# A nanobody against a dirigent protein

The target is a dirigent protein from the BOP clade of grasses, possibly a single domain of it: MHDVLTGATPTAVQVLNGPGGHFGDTIVIDDVLTATASRSSSAVGRAMGQYIWASAGNPELLVSMEVVLTSGPYAGSSVTVVGRDDIGAPVRELSVVGGTGQFRMATGYVLWKTVSLDHPNAVLELDVYVNP

The starting binder is a 122-residue nanobody: QVQLVESGGGSVQAGGSLRLSCAASGSTSNIDSMGWYRQAPGKQRELVAAIIPYNYRTYADFVKGRFTISRDNAKNTVYLQMNSLKPEDTAVYYCKAVLKIPGRGYRHEDYWGQGTQVTVSS

Predicted starting complex, target first:
């Protein structure tokens, strides 16, 4: 997952400033998902949604996104991911709270890791586990 | 619309220490984050350390606890304390600031210093 806020073709944009500091800052995303951490690897999906700086004192995000597959046998199907992202933790767990197409009524979880953080830009690894 | 001035570079023997400084001036109220990057000859520029929102500090894996980033908010200055220096740390070290600029939404833009040379001899 490649979250890009800088440059000529960003995949994410900040749409709200919080009332002070960073608390309440809200970013809308349409990030590319690739097979590996390399930006040049095959595109496998999209992460579309938002994250909010949702802690008054810690670097913690509330993430709400749809993970849409764009290739493979499940292309056009999606999972709905919601959860807390503590960017200081090495691995973060988010919930799969639903899905569409082949993933209708899905449950599960996502293990979320930072591969690189060059603030405001990030590369994130997602390990998605879906119960059929 | 910020100017970044690095200082504190130089030559040191392996195992030695250096402290880099980066002073920001201009429209400093828009600064979202500040950090240090390095570029060795023939290599791409790489992140070393940064202070991002919530005063959270990030470090590249190759730092391995040898470098510490800190900030003096009153002076709009960030520091990089480099300990246990190795010959492979030889590079030009750049300060970067990321500004958050209002418009239709908020844009993030990078501003760079001129760089300071760090040379570590064996």
């Amino acid at each position: 997952m490649h979250d890009v806020l800088t440059g000529a073709t960003p995949t994410a944009v900040q749409v709200l400033n919080g009332p002070g500091g960073h608390f309440g800052d809200t970013i809308v995303i349409d990030d590319v998902l690739t097979a590996t951490a390399s930006r040049s690897s095959s595109a496998v999906g999209r992460a579309m949604g938002q994250y909010i700086w949702a802690s008054a004192g810690n670097p913690e995000l509330l993430v709400s996104m749809e993970v849409v597959l764009t290739s493979g046998p499940y292309a056009g199907s999606s999972v709905t991911v919601v959860g807390r992202d503590d960017i200081g933790a090495p691995v973060r767990e988010l919930s799969v709270v639903g899905g569409t197409g082949q993933f209708r009524m899905a449950t599960g979880y996502v293990l979320w890791k930072t591969v690189s953080l060059d603030h405001p830009n990030a590369v994130l690894e997602l390990d998605v586990y879906v119960n059929p | 619309q910020v100017q970044l001035v690095e200082s504190g570079g130089g030559s040191v023997q392996a195992g030695g220490s250096l402290r880099l400084s980066c002073a920001a001036s201009g429209s400093t109220s828009n600064i979202d984050s500040m950090g240090w990057y390095r570029q060795a000859p023939g290599k791409q520029r790489e992140l070393v350390a940064a202070i991002i929102p919530y005063n959270y500090r990030t470090y590249a894996d190759f730092v391995k606890g040898r470098f510490t980033i800190s900030r003096d908010n009153a002076k709009n200055t960030v520091y990089l304390q480099m300990n246990s220096l190795k010959p492979e740390d030889t590079a030009v070290y750049y300060c970067k600031a990321v500004l958050k600029i209002p418009g239709r939404g908020y844009r993030h833009e990078d501003y760079w210093g001129q760089g300071t040379q760090v040379t570590v001899s064996s």

The site combines strand residues, including the target's Gln14, Trp53, Leu117 and Asp118, with loops bearing His22, Pro59, Ile87, His119 and Pro120. Numbering is sequential along each chain, without an antibody scheme. Structures and binding changes alike are computed, not measured. Each round mutates the best binder so far, the incumbent.

## Round 1

With isoleucine 52 to leucine, tyrosine 56 to phenylalanine and glycine 105 to tyrosine, binding is expected to increase. In CDR2, Leu52 still rests against the target's His119, while Phe56, lacking a hydroxyl, adds the target's nonpolar Ile87 to its contacts with Pro59 and Gly88. Tyr105 in CDR3 only grazes the target. His119 trades contacts with the binder's Asp32, Ser33 and Pro53 for packing and hydrogen bonds with framework Tyr37. All three mutations carry forward.

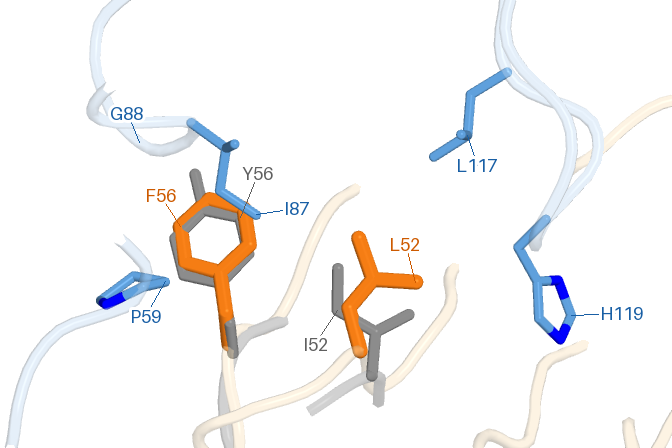
Tyrosine 56 to phenylalanine and isoleucine 52 to leucine near the target's Pro59, Ile87 and His119, with old side chains gray, new ones orange and target residues blue. Each close-up shows one of several predicted models, with close polar atoms joined by dashes; the text counts only contacts that most of the models share.

## Round 2

The predicted outcome of leucine 52 to isoleucine, phenylalanine 56 to tyrosine, isoleucine 101 to valine and histidine 108 to tryptophan is a large loss of binding. No reliable pose emerges. In CDR3, Ile101 has no steady contact, but His108 lies against the target's Leu5 and Pro120, where tryptophan may be too bulky. The incumbent stays.

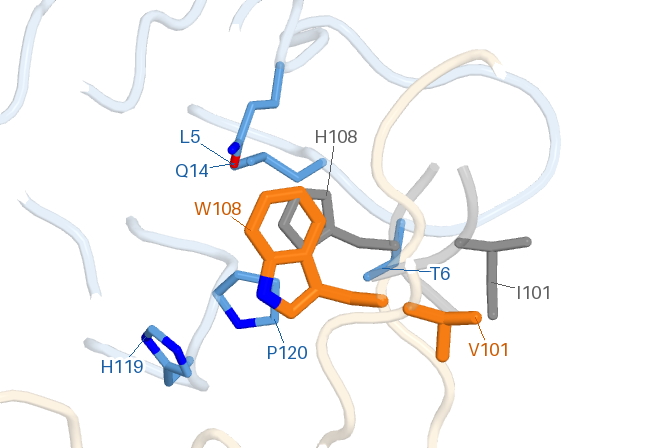
Histidine 108 to tryptophan and isoleucine 101 to valine, with the target's Leu5, Thr6 and Pro120.

## Round 3

The binder with serine 33 to threonine, lysine 96 to threonine, tyrosine 105 to lysine and tyrosine 106 to phenylalanine is predicted to underperform the incumbent badly. Its placement is uncertain. Threonine cannot reproduce Lys96's salt bridge to the target's Asp118, a plausible cost, though Tyr106's fit along the target's Gln14 to Asn17 may also change. The variant is dropped.

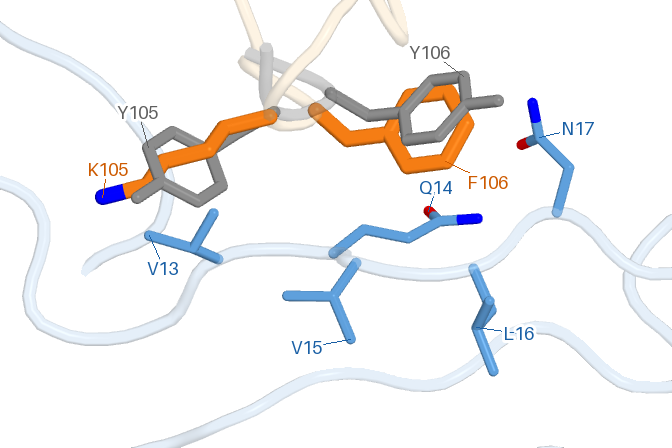
Tyrosine 106 to phenylalanine and tyrosine 105 to lysine beside the target's Val13 to Asn17.

## Round 4

Consider leucine 52 to isoleucine, phenylalanine 56 to tyrosine, valine 98 to histidine and tyrosine 105 to valine, which together sharply worsen predicted binding. No dependable complex is modelled. Val98 in CDR3 nestles against the target's His119 and Pro120, where a larger, polar ring may fit poorly, but the two CDR2 reversions could also contribute. Nothing is kept.

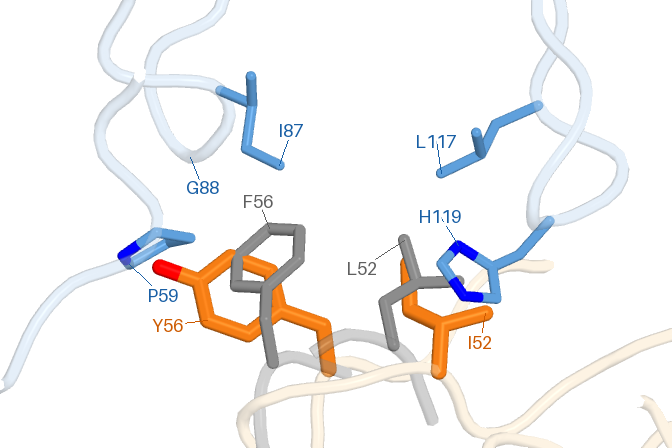
Phenylalanine 56 to tyrosine and leucine 52 to isoleucine near the target's Pro59, Ile87 and His119.

## Round 5

The thing to know about arginine 57 to proline, threonine 58 to tyrosine and aspartate 110 to tyrosine is that they strengthen the modelled interaction. Tyr58 lies against the target's Leu117, which threonine only brushes, and the binder's Leu52 shifts there from His119. Covering this hydrophobic side chain may explain the gain. Binder position 57 still makes no steady contact, and 110 still meets the target's Thr6. This becomes the incumbent.

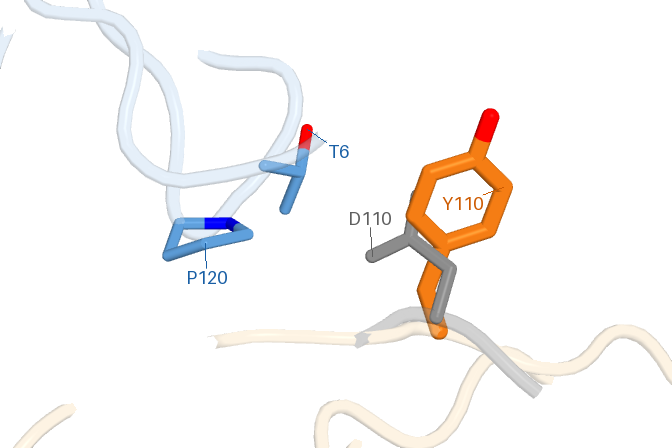
Aspartate 110 to tyrosine, with the target's Thr6 and Pro120.

## Round 6

In this binder, phenylalanine 56 to tyrosine, tyrosine 58 to threonine and valine 98 to asparagine greatly reduce predicted binding. The pose becomes uncertain. The mutations shrink or add polarity to side chains covering the target's Ile87, Leu117 and Pro120, so weaker nonpolar packing is a reasonable inference. The incumbent stands.

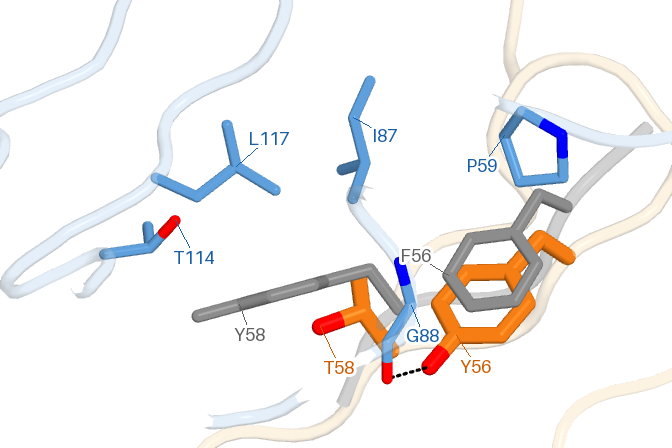
Phenylalanine 56 to tyrosine and tyrosine 58 to threonine near the target's Pro59, Ile87 and Leu117.

## Round 7

Once proline 53 to glycine, histidine 108 to glutamate and tyrosine 110 to threonine are made, binding is expected to fall steeply. Glycine largely gives up proline's packing on the target's His22 and Trp53. The neighbouring binder Tyr54 loses Trp53 and its hydrogen bond to the target's Ser55 backbone, suggesting that proline braces CDR2. Glu108 keeps histidine's contacts, while Thr110 loosens from the target's Thr6. The variant is discarded.

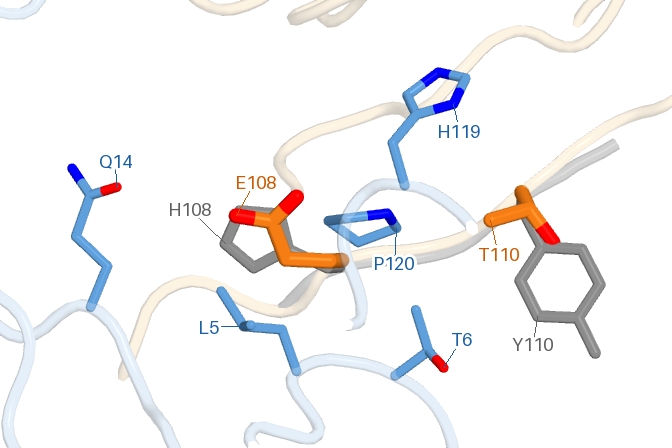
Histidine 108 to glutamate and tyrosine 110 to threonine near the target's Leu5, Thr6 and Pro120.

## Round 8

The computed outcome of aspartate 32 to tyrosine, leucine 52 to arginine and tyrosine 54 to phenylalanine is a large loss of binding. Charged Arg52 scarcely reaches the target's Leu117, which leucine covers, and Phe54 lacks the hydrogen bond to the target's Ser55 backbone. Either could be costly. In CDR1, Tyr32 exchanges a hydrogen bond to the target's His22 for packing on His22 and Pro120. The incumbent remains.

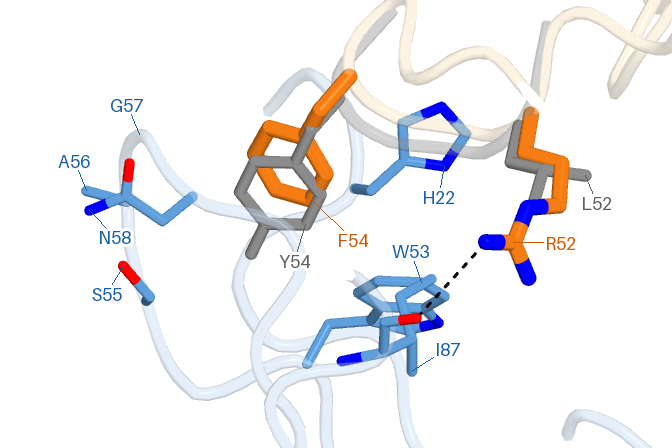
Tyrosine 54 to phenylalanine and leucine 52 to arginine near the target's Trp53, Ser55 and Ile87.

## Round 9

The binder with aspartate 32 to glutamate, leucine 52 to isoleucine and valine 98 to asparagine is predicted to fall far behind the incumbent. Glu32 loses the hydrogen bond to the target's His22 and approaches Asp25, whose like charge probably repels it. Ile52 keeps the target's Leu117, and Asn98 hydrogen-bonds to the His119 backbone, but the binder's Tyr37 loses hold of His119. None carries forward.

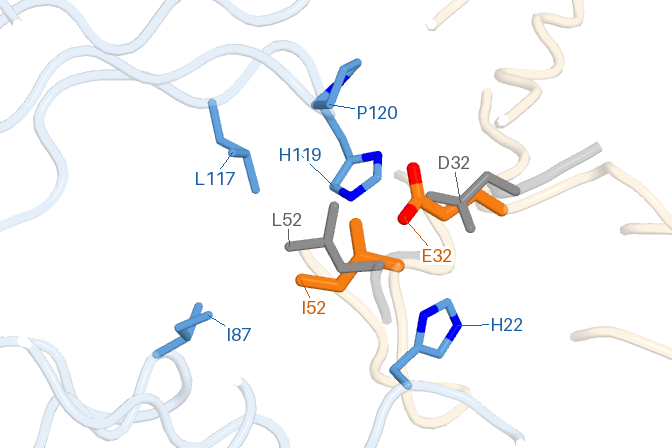
Leucine 52 to isoleucine and aspartate 32 to glutamate, with the target's His22, Leu117 and His119.

## Round 10

Consider asparagine 30 to serine, aspartate 32 to tyrosine, tyrosine 105 to valine and tyrosine 110 to asparagine, which together improve predicted binding. Tyr32 again swaps a hydrogen bond for packing on the target's His22 and Pro120, this time with Leu52 and Tyr54 intact, and the binder's Ser33 hydrogen-bonds to His119. Val105 keeps the target's Val13 but loses Val15, Asn110 loosens from Thr6, and Ser30 makes no steady contact. These mixed changes only partly explain the gain. All four are adopted.

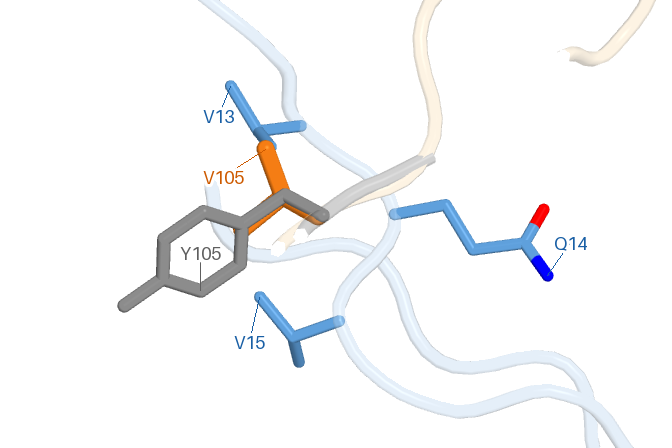
Tyrosine 105 to valine beside the target's Val13, Gln14 and Val15.

## Round 11

Taken together, serine 33 to tryptophan, alanine 50 to proline and tyrosine 58 to isoleucine severely weaken the modelled interaction. No trustworthy pose results. The binder's small Ser33 and Ala50 both contact the target's His119, so tryptophan may crowd it, while proline may distort the binder's backbone. Position 58 also loses the ring that covers the target's Leu117. The incumbent stays.

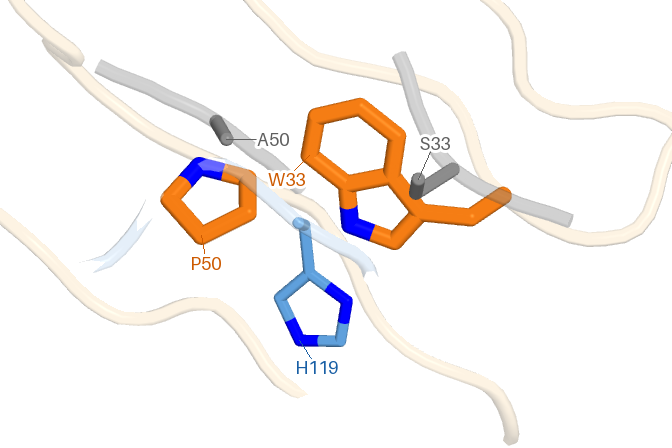
Serine 33 to tryptophan and alanine 50 to proline around the target's His119.

## Round 12

In this binder, serine 33 to histidine, tyrosine 58 to leucine and tyrosine 106 to arginine greatly reduce predicted binding. The docking is again uncertain. Histidine may crowd the target's His119, and the rings lying on the target's Leu117 and Gln14 are both removed. The mutations are dropped.

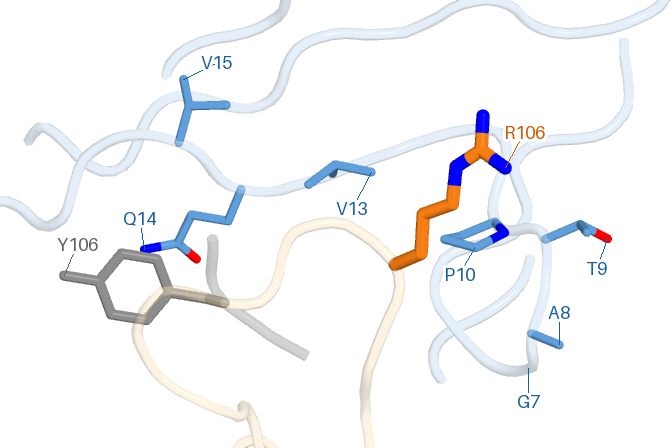
Tyrosine 106 to arginine, superimposed on the earlier design's pose, near the target's Val13, Gln14 and Val15.

## Round 13

With tyrosine 32 to proline, lysine 96 to isoleucine and valine 105 to leucine, binding is expected to decrease sharply. Ile96 forfeits the salt bridge to the target's Asp118 and the hydrogen bond to the His119 backbone, and the binder's Tyr37 stops packing on both. Pro32 only skims the target's His22. Leu105 adds contact with the target's Val15, apparently too little to compensate. The incumbent holds.

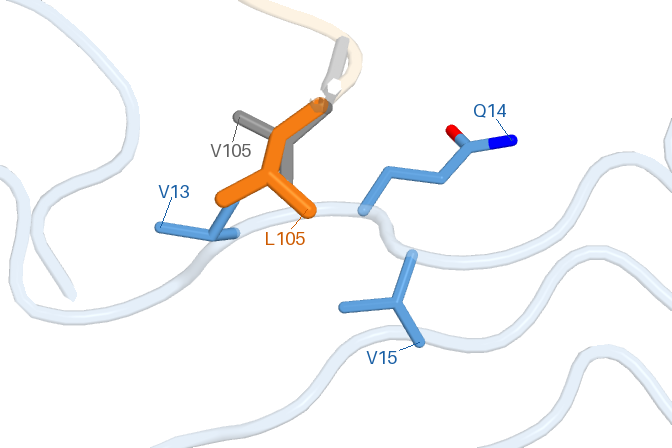
Valine 105 to leucine beside the target's Val13, Gln14 and Val15.

## Round 14

The predicted outcome of tyrosine 32 to aspartate, leucine 52 to isoleucine, phenylalanine 56 to tyrosine and tyrosine 58 to lysine is a large loss of binding. Asp32 gives up the target's Pro120, Ile52 leaves Leu117 for Ile87 and His119, and Tyr56 loses Ile87. Lys58 still touches Leu117. New hydrogen bonds, from Asp32 to the target's His22 and Lys58 to the Ile87 backbone, seem not to repay the altered packing. Nothing is retained.

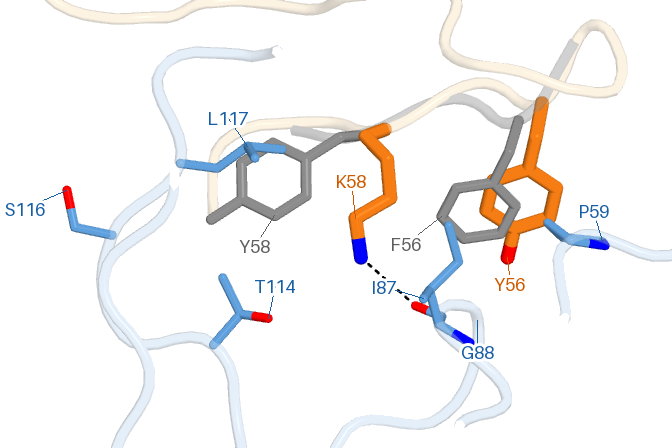
Phenylalanine 56 to tyrosine and tyrosine 58 to lysine near the target's Pro59, Ile87 and Leu117.

## Round 15

The binder with serine 33 to valine, glycine 35 to asparagine and tyrosine 106 to lysine is predicted to underperform the incumbent by far. It has no convincing pose. Valine cannot form serine's hydrogen bond to the target's His119, asparagine adds bulk nearby, and lysine removes the ring against the target's Gln14 and Asn17. The incumbent is unchanged.

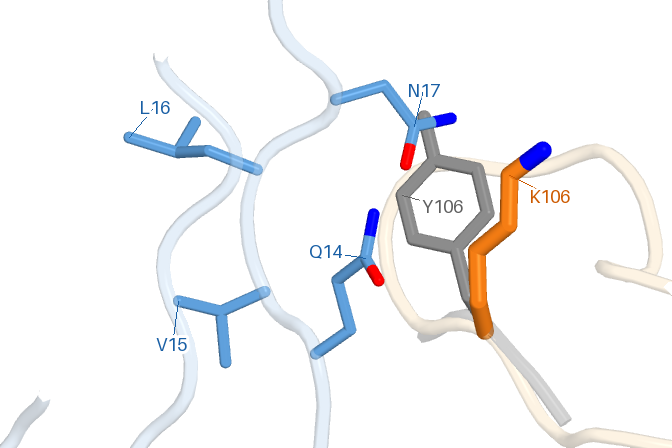
Tyrosine 106 to lysine beside the target's Gln14 to Asn17.

## What the target favors

The best design comes from round 10 and is predicted to bind far better than the start, with a moderately confident interface: QVQLVESGGGSVQAGGSLRLSCAASGSTSSIYSMGWYRQAPGKQRELVAAILPYNFPYYADFVKGRFTISRDNAKNTVYLQMNSLKPEDTAVYYCKAVLKIPGRVYRHENYWGQGTQVTVSS

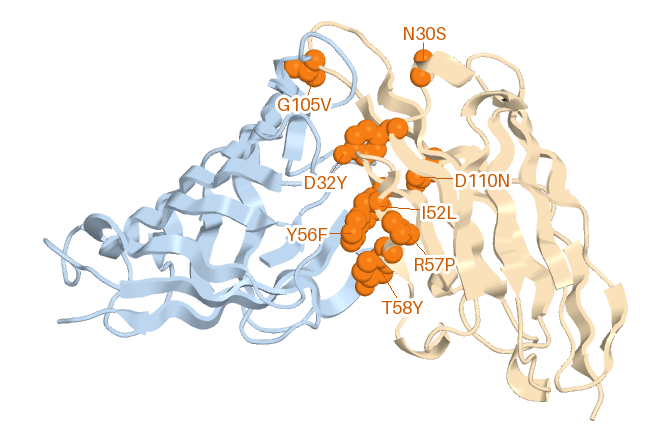
The final complex, target pale blue and binder pale orange, with side chains that differ from the start as orange spheres.

No mutation is tested alone, so individual preferences are inferences. Around the target's Asp118 and His119, the predictions favor a binder with positively charged Lys96, hydrogen-bonding Tyr37, nonpolar Val98 and small residues at 33, 35 and 50.

In CDR2, they favor Leu52 and Tyr58 over the target's Leu117, Phe56 against Pro59 and Ile87, and rigid Pro53 with Tyr54 against His22 and Trp53. In CDR1, Tyr32 suits the target's His22 and Pro120. In CDR3, Tyr106 pairs backbones with the target's Gln14, His108 meets Leu5, and Lys100, never varied, forms a salt bridge to Asp25. Binder positions 105 and 110 appear more tolerant.

The predictions disfavor crowding the target's His119, leaving Asp118 without a positive partner, bringing glutamate near Asp25, and trading nonpolar CDR2 packing for polar side chains.